Student: The target is a STAS/SEC14 domain-containing protein from Cytophagales, or possibly one domain of it: MSAALQDIVDLSFRDDLGLLFSRWLRQVDDAEVRQGYEASLALAAPRRARYWLLDMRRRGMVSTAATRWVMEAFLPRLVATLSGHVYLAYLISPAHESELPSVVSNAPPADDRCRVQVFTDEPSAMQWLAHNRQLNLPHAQSTPTTTGT

The starting design is a 66-residue minibinder: MDEEEEKERLKRAIIALARKHEALLSPVMRAQAINQLAYADGDDEYAVKNLREFLDYLREYFERRQ

Here is the predicted structure of the unmutated complex.
């Protein structure tokens, strides 16, 4: 990851959890949105990481053009690259979540292999990702041996 | 109308539009709407412009899917 990119996102992959962490560090412009998402995918692809926590609490507002790019260009390519269902947990500030409809989770016509959920606390986001990962694992034991505490 | 009043008007319009079309609201678009609403509460100098553009995109999004 380049020095400029490290100013935008803090990327890591936890092998023991099977989770990619994409932690956005400050307000970004449209090019930086693309760079951060592309770098996240670049980390994910060789690892086949389908379970992402995207910490957006510090990123701030992005333009509608950036949103359109995510929705219409990036997410379809993400799903195509990773094959299978991809799970994105967006960690955001707690305001406004209850003001939008949450009980109608119809799959849109675009691509329902990309499952997105919004959270306001990290433990809940991690539980959701871990739960879905467990459901998609083979029945054989695949849990890492790292959980000593 | 000052910027704070216009921000609140746009936030309410986004919420109302999403409720009106809840059957068409994808989880990804819901996540983007929550993000826009949450960060508009800050003092981002572009908040009003971003909310207006997002509201237009949301209308376009629902119109294509009706």
């Amino acid at each position: 990851m380049s020095a400029a990119l490290q100013d935008i996102v803090d990327l890591s992959f936890r092998d023991d959890l099977g989770l990619l962490f994409s932690r956005w560090l400050r307000q970004v412009d449209d090019a930086e949105v693309r760079q951060g998402y592309e770098a996240s995918l670049a980390l994910a692809a060789p690892r086949r990481a389908r379970y992402w926590l995207l910490d957006m609490r510090r990123r701030g507002m992005v333009s509608t053009a950036a949103t359109r790019w995510v929705m219409e260009a990036f997410l379809p390519r993400l799903v195509a690259t990773l094959s299978g269902h991809v799970y994105l947990a967006y960690l955001i500030s707690p305001a406004h979540e209850s003001e939008l409809p949450s009980v109608v989770s119809n799959a849109p016509p675009a691509d329902d292999r990309c499952r997105v959920q919004v959270f306001t606390d990290e433990p809940s986001a991690m539980q959701w990702l871990a739960h879905n990962r467990q459901l998609n694992l083979p029945h054989a034991q695949s849990t890492p041996t790292t959980t000593g505490t | 109308m000052d910027e704070e009043e216009e921000k609140e008007r746009l936030k309410r319009a986004i919420i109302a539009l999403a409720r009106k079309h809840e059957a068409l609201l994808s989880p990804v678009m819901r996540a983007q709407a929550i993000n826009q609403l949450a960060y508009a509460d800050g003092d981002d100098e572009y908040a009003v412009k971003n909310l207006r553009e997002f509201l237009d995109y949301l209308r376009e999004y629902f119109e294509r899917r009706q």

Where do they meet?

Tutor: The binder's second helix lies along a largely nonpolar target surface that includes Met71, Ile92, Leu100 and Val116. Its third helix faces the target helix bearing Thr64, Arg68 and Glu72, and its first reaches the region of Glu99 and Pro101. All structures and outcomes here are computed, and none is measured. Each mutation is made in the binder and judged against the incumbent, the best design so far.

Student: I'm thinking about F54R, in the third helix. Worth it?

Tutor: Probably not; binding is predicted to fall. Phe54 hydrogen-bonds through its backbone to the target's Thr64, while the arginine design has no reliable placement. Arginine has the same backbone, so the trouble may be swapping a ring that supports the fold for a charge. The starting design stays.

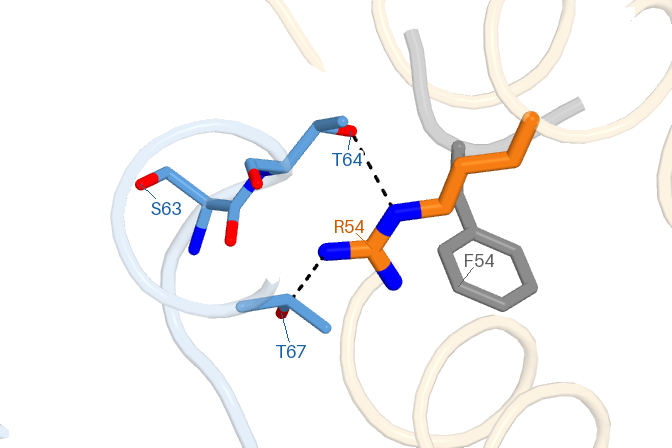
F54R near the target's Ser63, Thr64 and Thr67, with the old side chain gray, the new one orange and target residues blue. Only one of the repeated predictions is pictured each time, with dashes for its possible hydrogen bonds; the description keeps to bonds found in a majority of the models.

Student: Quick check on A33V, in the second helix: gain, loss or wash?

Tutor: A large predicted gain. Ala33 only grazes the target's Leu100, whereas valine rests against it, plausibly filling a nonpolar gap. Elsewhere, the binder's Ala31 meets target Tyr90, and its Asn50 gains hydrogen bonds to the backbone of Val62 and Thr64. Binder Leu37 loses Leu100, and Asp41 loses its bond to His96. This design becomes the incumbent.

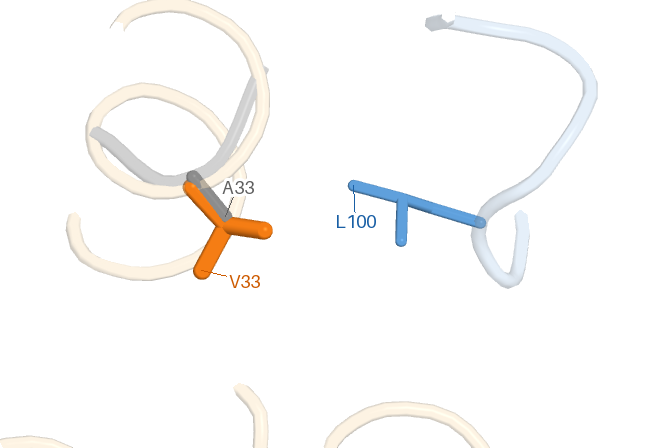
A33V beside the target's Leu100.

Student: Is A31G, in the same helix, expected to keep, gain or lose binding?

Tutor: It is likely to lose a great deal. The methyl group of Ala31 sits against the target's Tyr90, and with glycine the complex cannot be modelled with confidence. Glycine removes that group and tends to loosen helices, so either effect could be responsible.

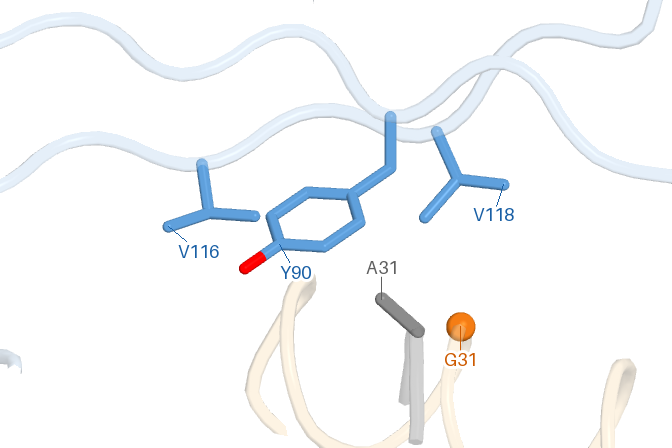
A31G with the target's Tyr90, Val116 and Val118.

Student: Does E53I, in the third helix, make a worse binder than the incumbent?

Tutor: Yes, it is predicted to bind far worse. Glu53 leans on the target's Thr64, but the isoleucine design finds no dependable position. Isoleucine branches right next to the backbone and may fit poorly here, though that is only an inference.

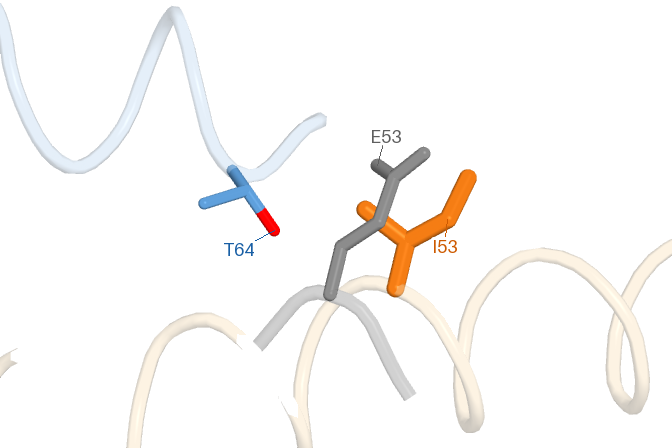
E53I beside the target's Thr64.

Student: What about I34V, in the second helix? Is it worth making?

Tutor: Probably not; a steep drop in binding is predicted. Ile34 reaches the target's Ile92, Glu97, Leu100 and Val118, while valine, one carbon smaller, keeps only Ile92 and Leu100. The binder's Asn50 also loses hydrogen bonds to Val62 and Thr64. Its Arg30 gains Leu100 and Asp41 regains His96, apparently too little to offset an underfilled hydrophobic patch.

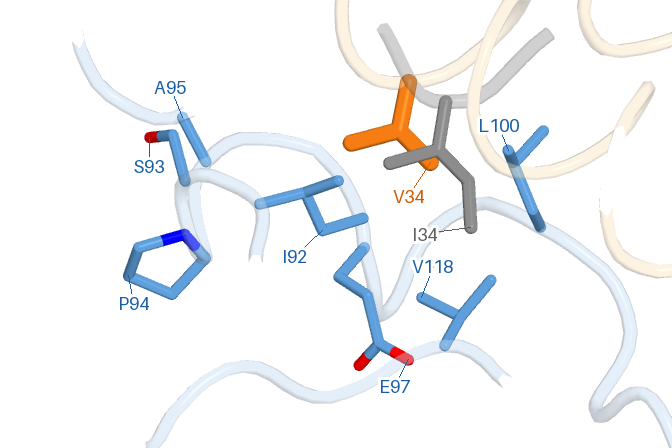
I34V among the target's Ile92, Glu97, Leu100 and Val118.

Student: Back at position 31, is A31L a gain, a loss or a wash?

Tutor: A predicted loss. Leucine keeps alanine's contact with the target's Tyr90 and adds Val118, and the binder's Arg30 picks up Leu100, so the contacts alone don't explain it. With glycine also faring badly, I infer a snug space suited to a methyl group. The A33V design remains the incumbent.

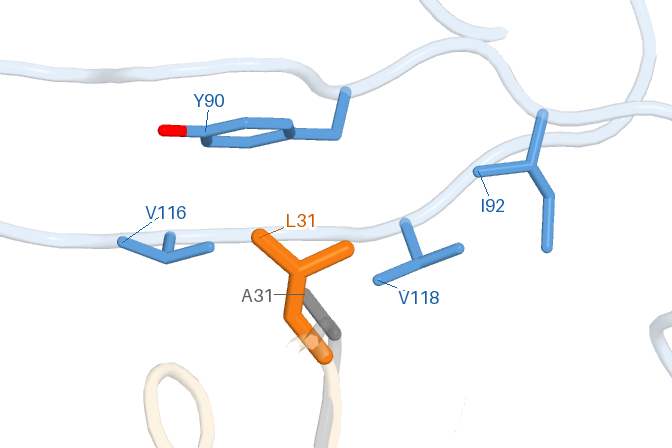
A31L with the target's Tyr90, Ile92, Val116 and Val118.

Student: Should I expect V28A, early in the second helix, to keep, gain or lose binding?

Tutor: It is likely to gain substantially. Val28 touches the target's Met71, Leu75 and Val116, and alanine retains only Met71. Those losses don't account for the improvement, but alanine may relieve crowding, and it favors a helix more than valine does. The new incumbent carries both A33V and V28A.

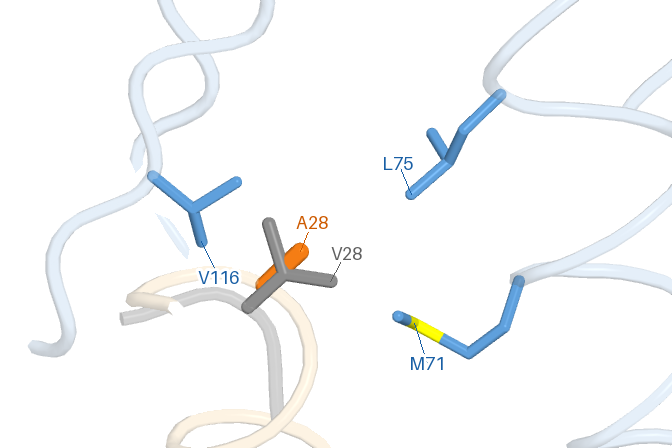
V28A facing the target's Met71, Leu75 and Val116.

Student: Is the binder worse after P27M, next door?

Tutor: No, it is predicted to bind about the same. Pro27 lies against the target's Val116, and methionine keeps that contact while extending to Arg115. The extra reach seems to add little, so proline stays.

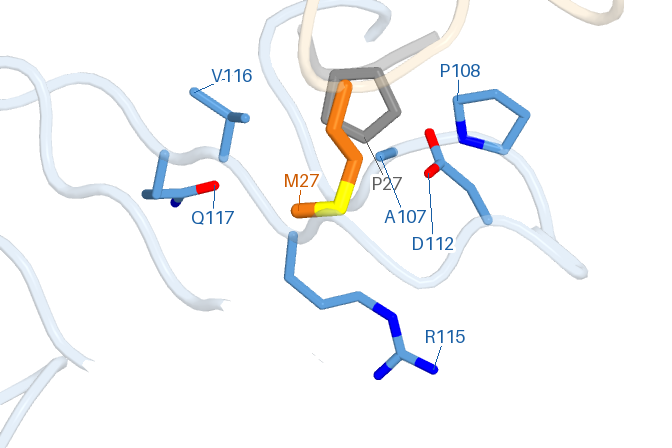
P27M near the target's Arg115 and Val116.

Student: Would I15L, in the first helix, be worthwhile?

Tutor: Not for binding; no real change is expected. In the incumbent, Ile15 touches the target's Leu100, whereas leucine meets Pro101 and Val103. The binder's Ile34 and Leu37 also gain Pro101, and Phe54 settles against Thr64. This looks like an even exchange of nonpolar contacts, and it isn't kept.

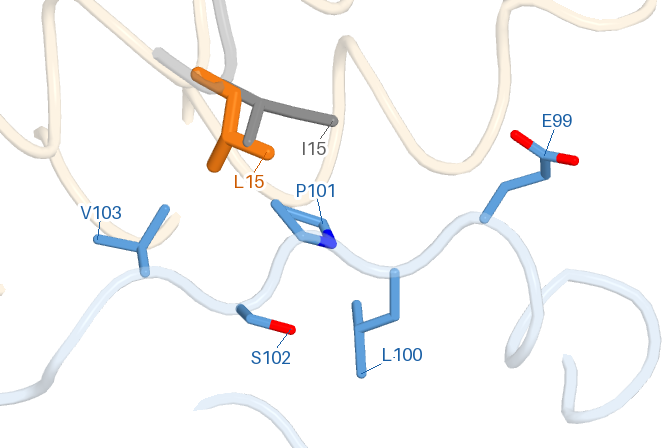
I15L near the target's Leu100, Pro101 and Val103.

Student: And E53F: gain, loss or wash?

Tutor: A predicted wash. Phenylalanine rests on the target's Thr64 as glutamate does, and the binder's Leu37 regains Leu100. The negative charge therefore seems dispensable, and isoleucine's earlier loss may reflect shape more than hydrophobicity, although that design lacked V28A. Glu53 stays.

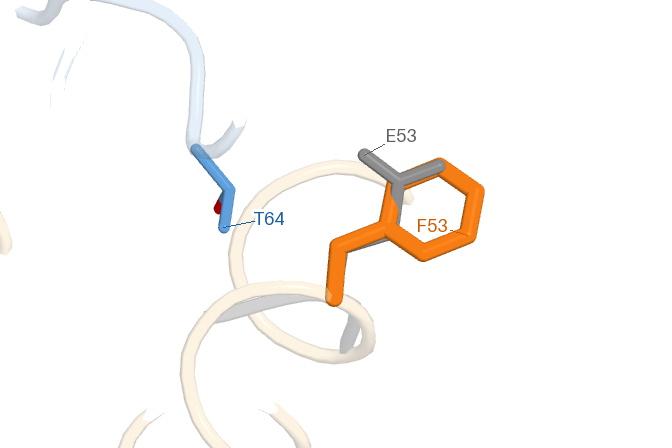
E53F beside the target's Thr64.

Student: How is binding expected to respond to Y57S, further along the third helix?

Tutor: It is likely to fall sharply. Tyr57 spans the target's Thr64, Arg68 and Glu72 and hydrogen-bonds to Glu72, while the serine design has no trustworthy arrangement on the target. Serine keeps a hydroxyl but presumably lacks the reach and broad surface that the ring supplies.

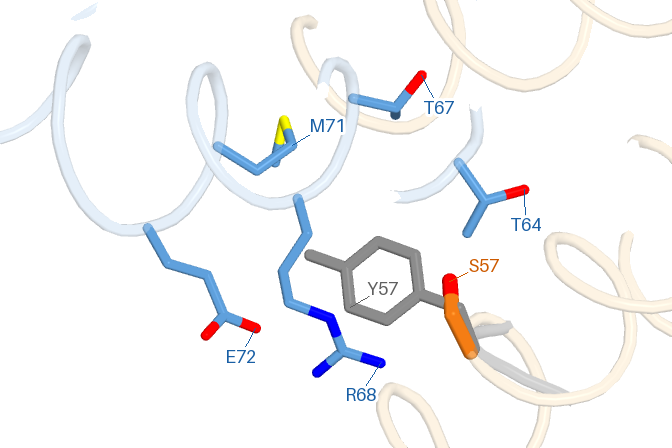
Y57S, overlaid on the earlier design's pose, with the target's Thr64, Arg68 and Glu72.

Student: Does S26N, in the loop before the second helix, leave the binder worse than the incumbent?

Tutor: No, predicted binding is about level. Ser26 just brushes the target's Met71, and asparagine brushes both Met71 and Asp112. Neither polar side chain engages firmly, which may be why little changes. Serine is retained.

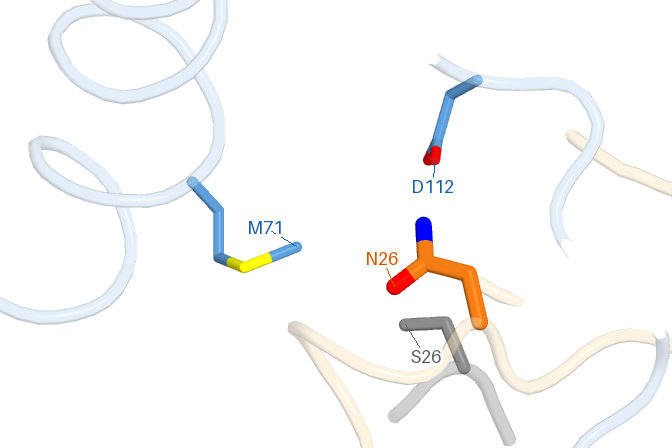
S26N near the target's Met71 and Asp112.

Student: I'm considering I15Y. Worth it?

Tutor: Not for binding, which is expected to hold steady. Tyrosine keeps isoleucine's contact with the target's Leu100, adds Glu99 and Pro101, and hydrogen-bonds to the Glu99 backbone. Together with leucine, this suggests a roomy position where added contacts earn little. The incumbent stands.

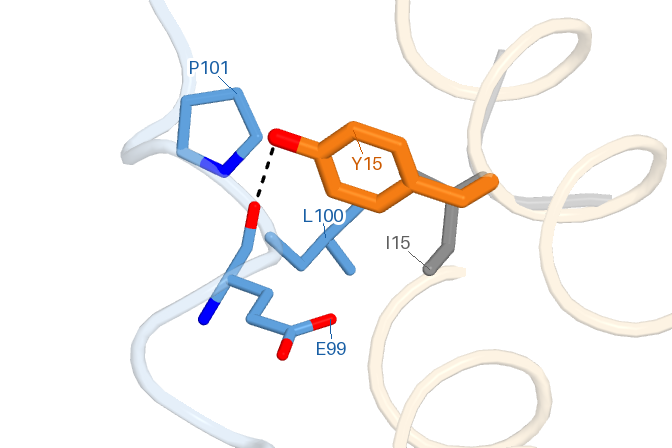
I15Y against the target's Glu99, Leu100 and Pro101.

Student: A quick call on P27N: gain, loss or wash?

Tutor: A wash, by prediction. Asparagine touches the target's Val116 just as proline does. Elsewhere, the binder's Lys11 forms a salt bridge with Glu99 and its Ala38 meets Pro94, without evident benefit. Position 27 seems to accept polar and nonpolar residues alike, and proline remains.

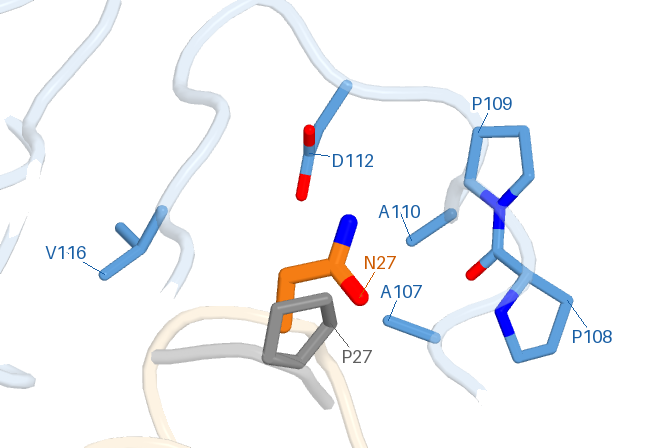
P27N near the target's Asp112 and Val116.

Student: Would L37M, late in the second helix, keep, gain or lose binding?

Tutor: It is likely to keep it. Leu37 sits against the target's His96, which the more flexible methionine only skims. That contact probably contributes modestly, and the mutation isn't adopted.

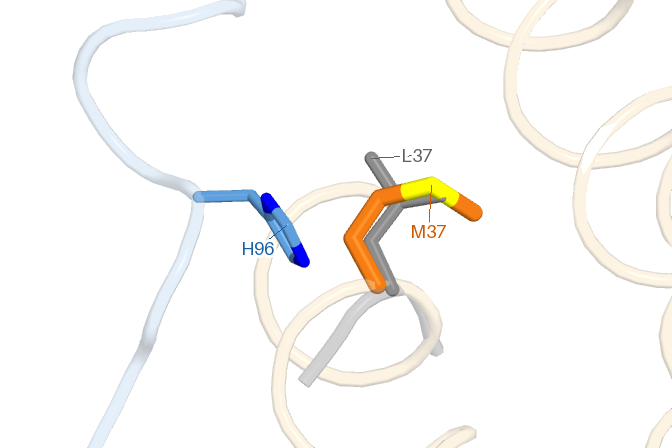
L37M beside the target's His96.

Student: Is the binder any worse with K11E, in the first helix?

Tutor: No, it is modelled to bind about as well. Lys11 makes only glancing contact with the target's His96, and glutamate has no consistent partner. The binder's Glu60 also comes near the like-charged target Glu72, at no apparent cost. Position 11 seems too peripheral for a charge reversal to matter, and lysine stays.

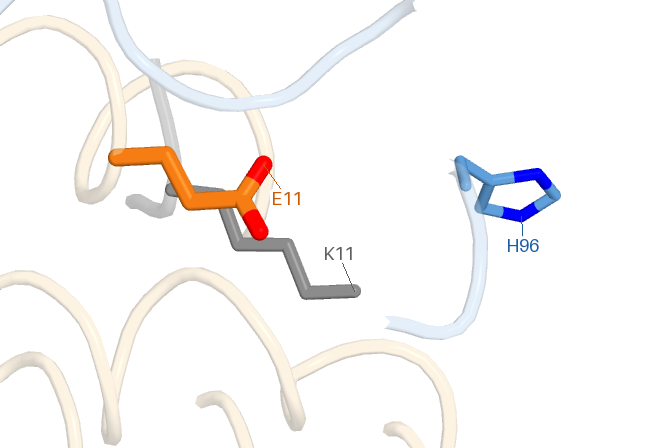
K11E near the target's His96.

Student: Is M29V, in the second helix, worth a try?

Tutor: Probably not; binding is predicted to fall a long way. Methionine and valine both touch the target's Met71, so the contacts leave this unexplained. A short, branched side chain may cover Met71 less well or suit the helix less. Met29 is kept.

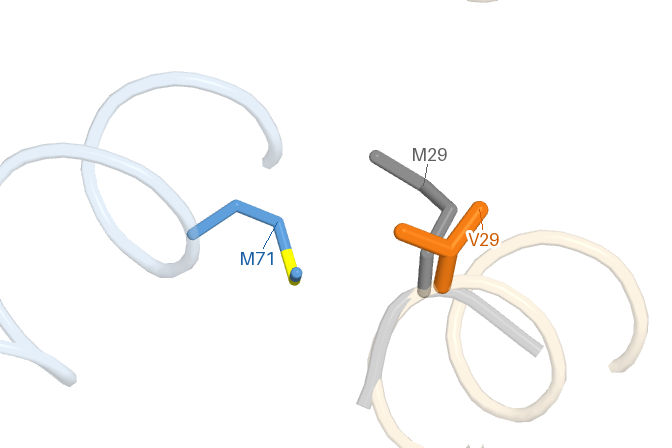
M29V against the target's Met71.

Student: How about S26A: gain, loss or wash?

Tutor: A predicted wash. Serine's faint contact with the target's Met71 gives way to an equally faint one with Pro109, and the binder's Asn50 loses a backbone hydrogen bond to Thr64. The serine hydroxyl appears unnecessary, but removing it brings no advantage, so the incumbent holds.

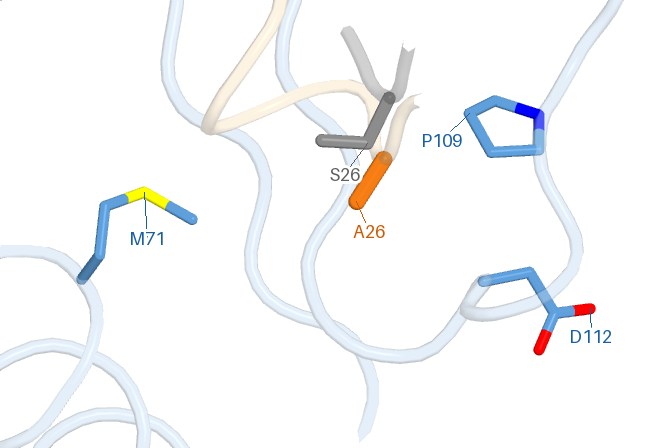
S26A near the target's Met71, Pro109 and Asp112.

Student: Which design is best overall?

Tutor: The one with V28A and A33V, which has a confidently modelled interface and is predicted to bind far better than the start. Its sequence is: MDEEEEKERLKRAIIALARKHEALLSPAMRAQVINQLAYADGDDEYAVKNLREFLDYLREYFERRQ

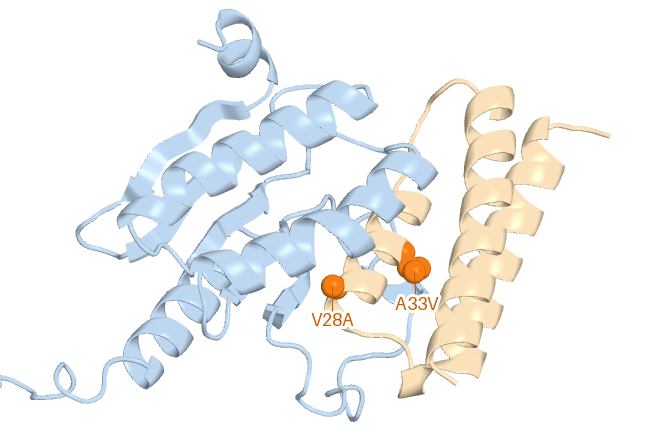
The whole final complex, with the target pale blue, the binder pale orange and the side chains changed by V28A and A33V as orange spheres.

Student: So what does this target want from a binder?

Tutor: The predictions favor closely sized nonpolar side chains along the binder's second helix. That means alanine at 28 and methionine at 29 against the target's Met71, alanine at 31 against Tyr90, valine at 33 against Leu100, and isoleucine at 34 reaching Ile92, Leu100 and Val118.

On the third helix, they favor keeping Phe54 by the target's Thr64 and Tyr57 across Thr64, Arg68 and Glu72. The binder's Gln36 and Asn50 add hydrogen bonds around Val62, and its Glu60 and Arg64 form salt bridges with Arg68 and Glu72, though none of those four is mutated here. Binder positions 11, 15, 26, 27 and 37 tolerate the substitutions tried.

The predictions argue against glycine or leucine at 31, valine at 28, 29 or 34, isoleucine at 53, arginine at 54 and serine at 57. Throughout, they appear to reward fit more than additional contacts.